# A helical minibinder against a Methylomonas DUF2750 protein

The starting design is a 73-residue helical minibinder with no reliably predicted position on its target, a DUF2750 domain-containing protein from Methylomonas.

Target sequence: MSDEDLLEYFMYRIVEMDEVWGLKESRQWILRVVDGHETLPVWPYRRYADEAAVGDWENMIGVAETLDFFMYQVLNKLTAQGVLVEIMPRKAAAGCLISPQRLFNFLEGMRESRDFVLDD

Starting design: SWLEALRELYEVFVEKGKSADEIRNMLENSLKAFKRHLKRKTKGASGKEKKKAIAELKAFSEEVEKAKKEVAQ

All structures and binding effects here are computed estimates that only experiments could confirm. Each round makes one mutation in the baseline, the best design so far, and carries it forward only if predicted binding improves.

## The binder's helical face

Problem 1. A33I enlarges an alanine in binder helix 2 whose contacts are uncertain. Is it likely to harm binding?

Solution. Yes, it is likely harmful, and A33 stays. The binder's placement remains unresolved, so no contact explains the result. Isoleucine branches close to the backbone and may suit the helix less well.

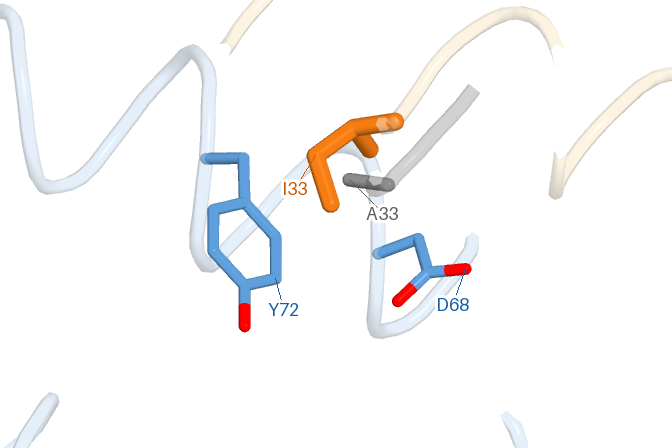
A33I near target D68 and Y72, with the old side chain gray, the new one orange and the target's residues blue. Each close-up shows one of several predicted models, with close polar atoms joined by dashes; some don't hold up in repeat predictions, and the text doesn't count them.

Problem 2. L9V shortens a leucine in binder helix 1 with no established partners. Would it hurt the binder's predicted grip?

Solution. Yes, predicted binding weakens, and L9 stays. This variant also lacks a dependable pose. Valine's shorter reach or lower preference for helices could be responsible.

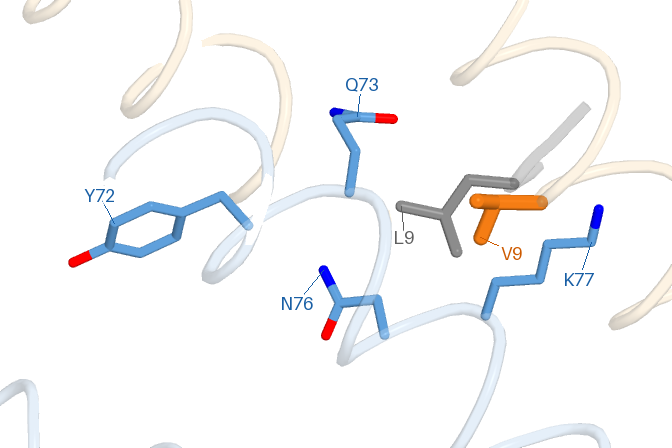
L9V with target Y72, Q73, N76 and K77.

Problem 3. W2T puts threonine in binder helix 1, replacing a tryptophan whose contacts are unknown. Is the variant expected to bind worse?

Solution. Yes, it is expected to bind worse, and W2 is retained. Its position is still uncertain, but losing the large ring plausibly leaves less surface to bury.

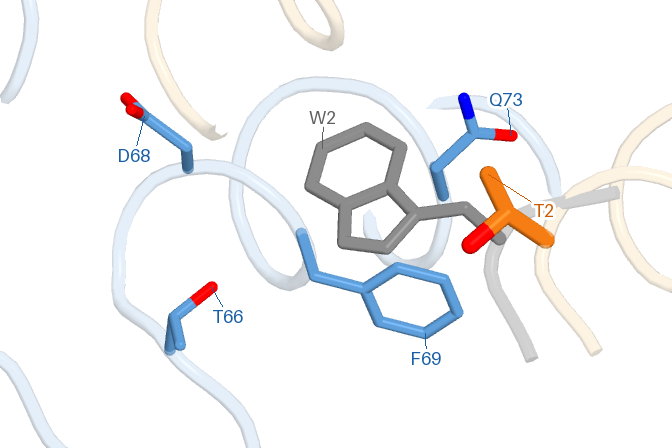
W2T with target T66, D68, F69 and Q73.

Problem 4. L6T replaces another leucine in binder helix 1, again without assignable contacts. What does it do to predicted binding?

Solution. It impairs predicted binding and is dropped. No trustworthy pose emerges. Threonine is branched like valine and may make the helix less stable.

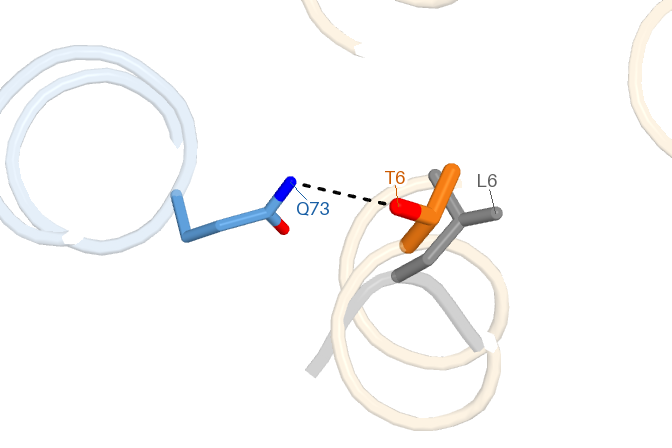
L6T beside target Q73.

Problem 5. W2F gives the binder a smaller aromatic ring at position 2, where the partners remain uncertain. Is it likely to be harmful to binding?

Solution. Yes, it is likely harmful, so W2 stays. The complex is again unresolved. Since both phenylalanine and threonine fall short, tryptophan's size or shape may matter beyond its aromatic character.

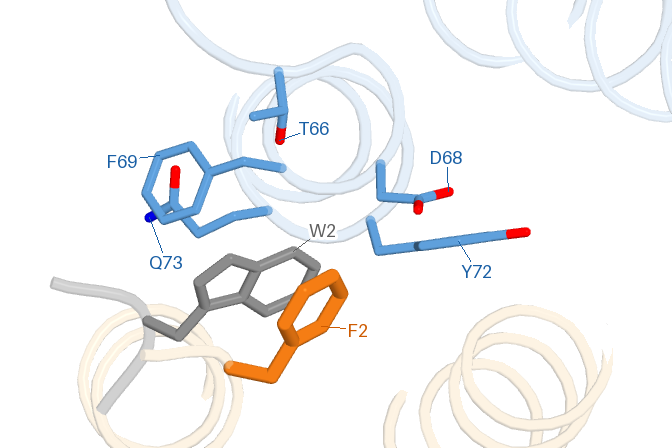
W2F with target T66, D68, F69, Y72 and Q73.

Problem 6. L6H swaps binder L6, still without known contacts, for a polar ring. Would it loosen the modelled hold on the target?

Solution. No, modelled binding holds about steady, and the baseline keeps L6. There is no reliable interface to inspect. Tolerance of histidine hints that threonine's drawback is its shape more than its polarity.

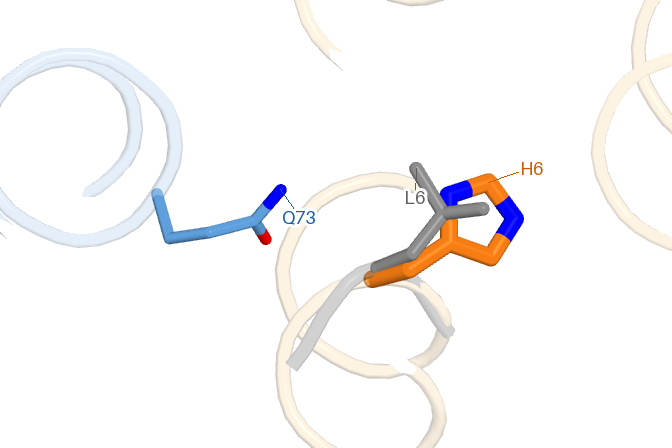
L6H beside target Q73.

Problem 7. L9Q puts a polar amide in place of binder L9, whose partners are undetermined. Is this variant predicted to bind worse?

Solution. Yes, the prediction is worse, and L9 remains. The placement is still in doubt. Taken with L9V, this suggests a need for both leucine's shape and its hydrophobicity.

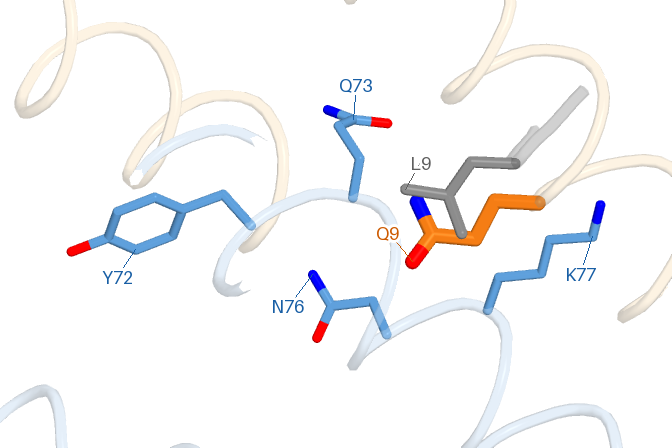
L9Q with target Y72, Q73, N76 and K77.

Problem 8. N29G removes the side chain from an asparagine in binder helix 2 that has no defined contacts. What does it do to computed binding?

Solution. It greatly enhances computed binding, and G29 enters the baseline. The binder now has a well-defined pose, with G29 just grazing target Y72. Glycine usually costs helix stability, so the gain probably comes from making room for the tyrosine and letting the helix approach.

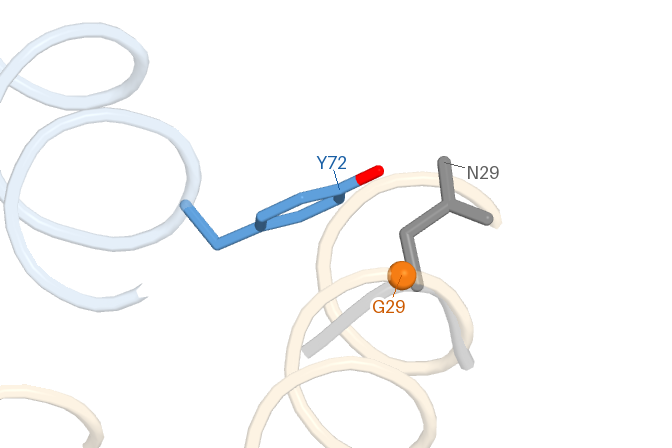
N29G beside target Y72.

## Charged positions at the interface

Problem 9. E8H replaces a glutamate in binder helix 1 that rests against target K77 and forms a salt bridge with it. Is it likely to harm binding?

Solution. Yes, it is likely harmful, and E8 stays. H8 still lies against K77, but the salt bridge is gone. Histidine is mostly uncharged at neutral pH, so the lost attraction is the probable cause.

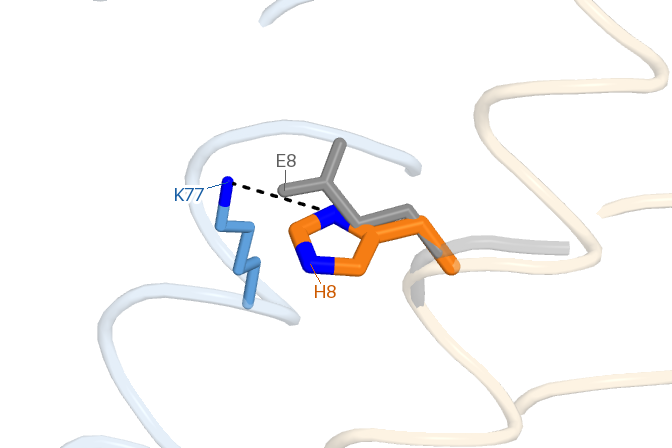
E8H beside target K77.

Problem 10. R40K changes an arginine in binder helix 2 that forms a salt bridge with D18, in a target loop. Would it hurt the predicted grip?

Solution. No, the predicted grip improves, and K40 joins G29 in the baseline. The lysine keeps the positive charge but only brushes target D18 and D68. These contacts do not explain the gain.

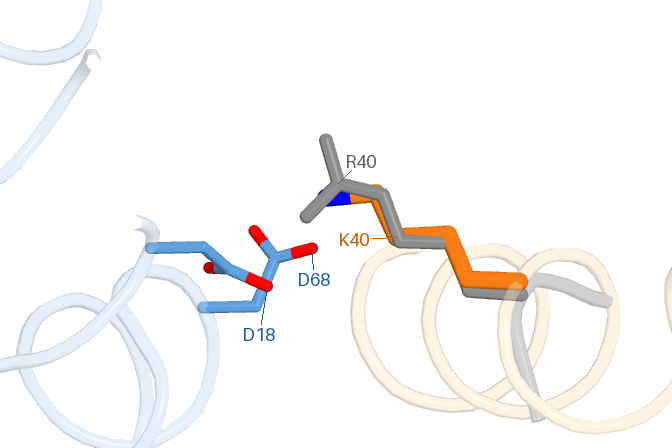
R40K with target D18 and D68.

## Helix 2 along target Y72, D68 and D18

Problem 11. S30N lengthens a serine in binder helix 2 that hydrogen-bonds to target Q73. Is the variant expected to bind worse?

Solution. No, it is expected to bind better, and N30 is carried forward. N30 keeps the bond to Q73, lies against target Y72 and hydrogen-bonds to that residue's backbone. Elsewhere, binder W2 gains a backbone hydrogen bond to Q73 and binder M26 meets target N76, while binder R36 loses its packing against target D68. The longer amide probably reaches partners that serine cannot, adjusting how the whole binder sits.

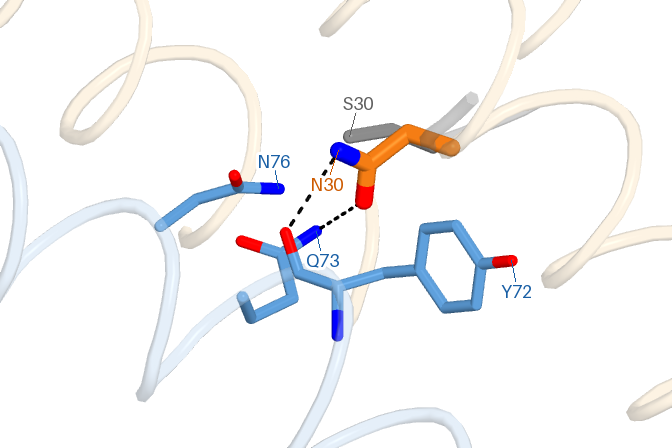
S30N with target Y72, Q73 and N76.

Problem 12. A33W puts tryptophan where binder A33 sits against target D68 and Y72. What does it do to predicted binding?

Solution. It severely impairs predicted binding, and A33 stays. The binder can no longer be placed reliably. The helices probably lie too close here for a bulky group, which would also fit the result for A33I.

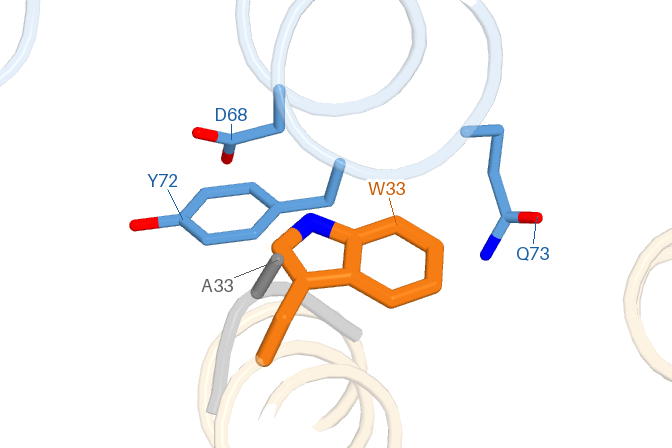
A33W with target D68, Y72 and Q73.

Problem 13. K40R restores the binder's arginine, in a baseline where K40 now forms a salt bridge with target D18. Is it likely to be harmful to binding?

Solution. No, it is likely neutral, and the baseline keeps K40. R40 makes only glancing contact with target D18 and D68. Lysine's earlier advantage seems to depend on context, and in neither round does losing the D18 bridge carry a predicted cost.

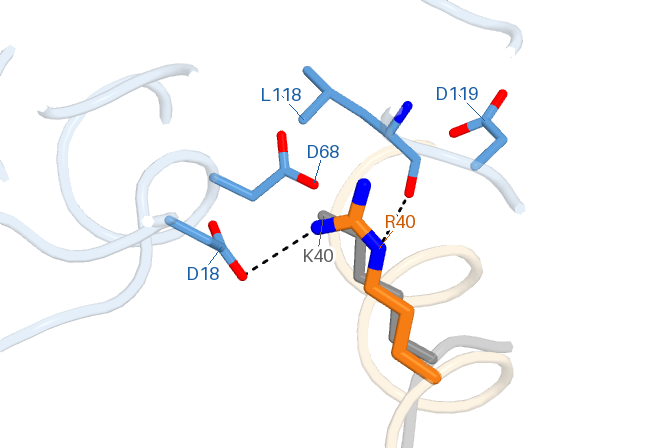
K40R with target D18, D68, L118 and D119.

## Packing around target F69, Q73 and N76

Problem 14. W2T is now made in the current baseline, where binder W2 covers target D68, F69 and Q73 and its backbone hydrogen-bonds to Q73. Would it hurt the modelled grip?

Solution. Yes, modelled binding weakens sharply, and W2 stays. The well-defined pose is lost. Together with the earlier mutations here, this suggests that the broad ring anchors helix 1.

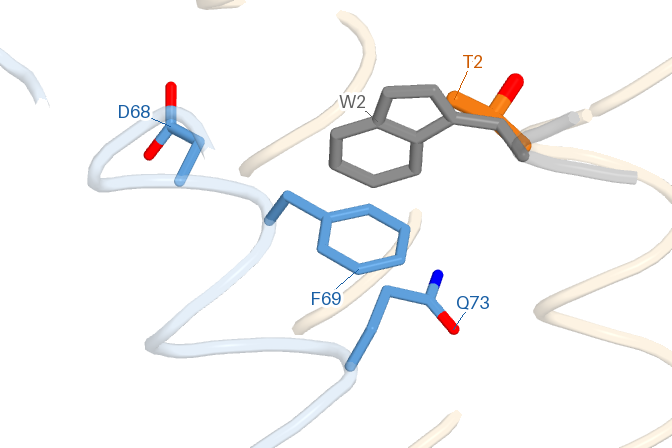
W2T with target D68, F69 and Q73.

Problem 15. A5G removes a methyl group from binder helix 1, where A5 nestles against target F69 and Q73. Is the variant predicted to bind worse?

Solution. No, it is predicted to bind about equally, and A5 is retained. G5 only skims Q73, so the methyl group's packing apparently contributes little.

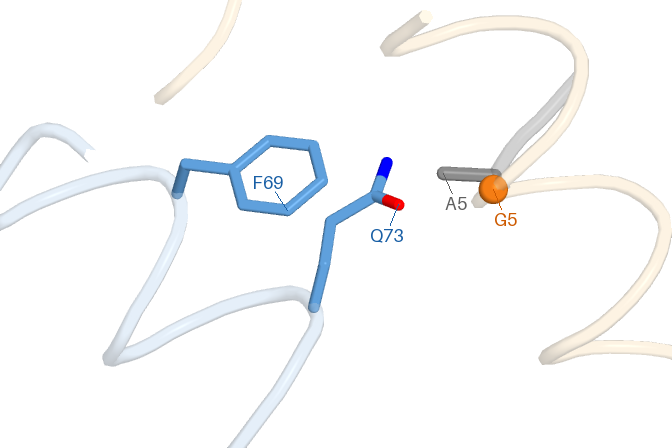
A5G with target F69 and Q73.

Problem 16. M26R introduces a charge in binder helix 2, where M26 leans on target N76. What does it do to computed binding?

Solution. It greatly impairs computed binding, and M26 stays. R26 still packs against N76 and adds hydrogen bonds to target N76 and Q101, but binder W2 loses its backbone bond to target Q73. The new bonds may not repay the cost of partly burying a charge and disturbing the fit elsewhere.

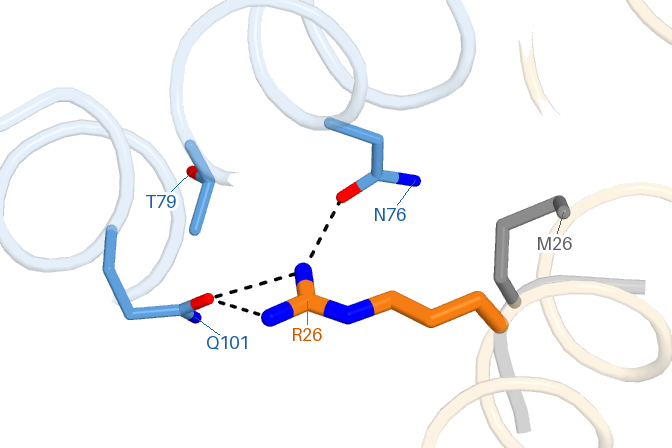
M26R with target N76, T79 and Q101.

## The whole interface

The best design of the series carries N29G, S30N and R40K. It has a confidently modelled interface and is predicted to bind far better than the start.

Final design: SWLEALRELYEVFVEKGKSADEIRNMLEGNLKAFKRHLKKKTKGASGKEKKKAIAELKAFSEEVEKAKKEVAQ

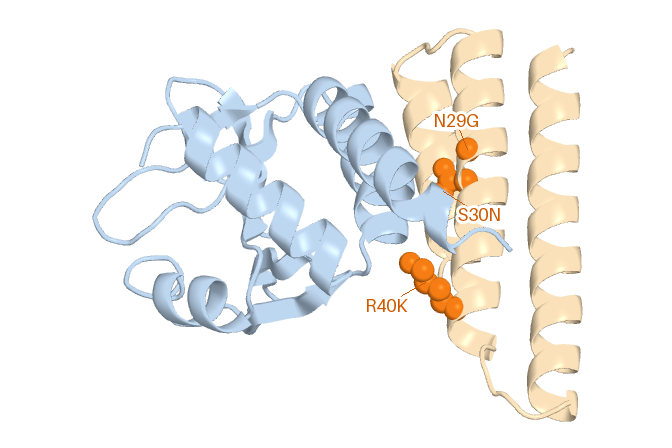
The final complex, with the target pale blue, the binder pale orange and the side chains that differ from the start as orange spheres.

The predictions favor a binder that lays two helices along the target's helical surface from D68 to A80. On binder helix 1, they favor tryptophan at position 2, against target D68, F69 and Q73, and leucine at 9, against target N76 and K77. Glutamate is preferred to histidine at 8, although its salt bridge is not seen in the final model. Position 5 tolerates glycine, and position 6, which bonds to Q73 through its backbone, tolerates histidine in the starting design. Binder F13, K16 and K18 cover target A80, but their importance is untested.

On binder helix 2, the predictions favor methionine at 26, glycine at 29 and alanine at 33, with asparagine at 30 to hydrogen-bond to target Y72 and Q73. Binder R36 and K40 pair with target D68 and D18 respectively, though R36 also lies near the like charge of target R111. Either lysine or arginine serves at 40 in the final setting.

They disfavor shrinking binder W2, shortening L9 or making it polar, placing threonine at 6 or arginine at 26, and adding bulk at 29 or 33, where target Y72 appears to need room.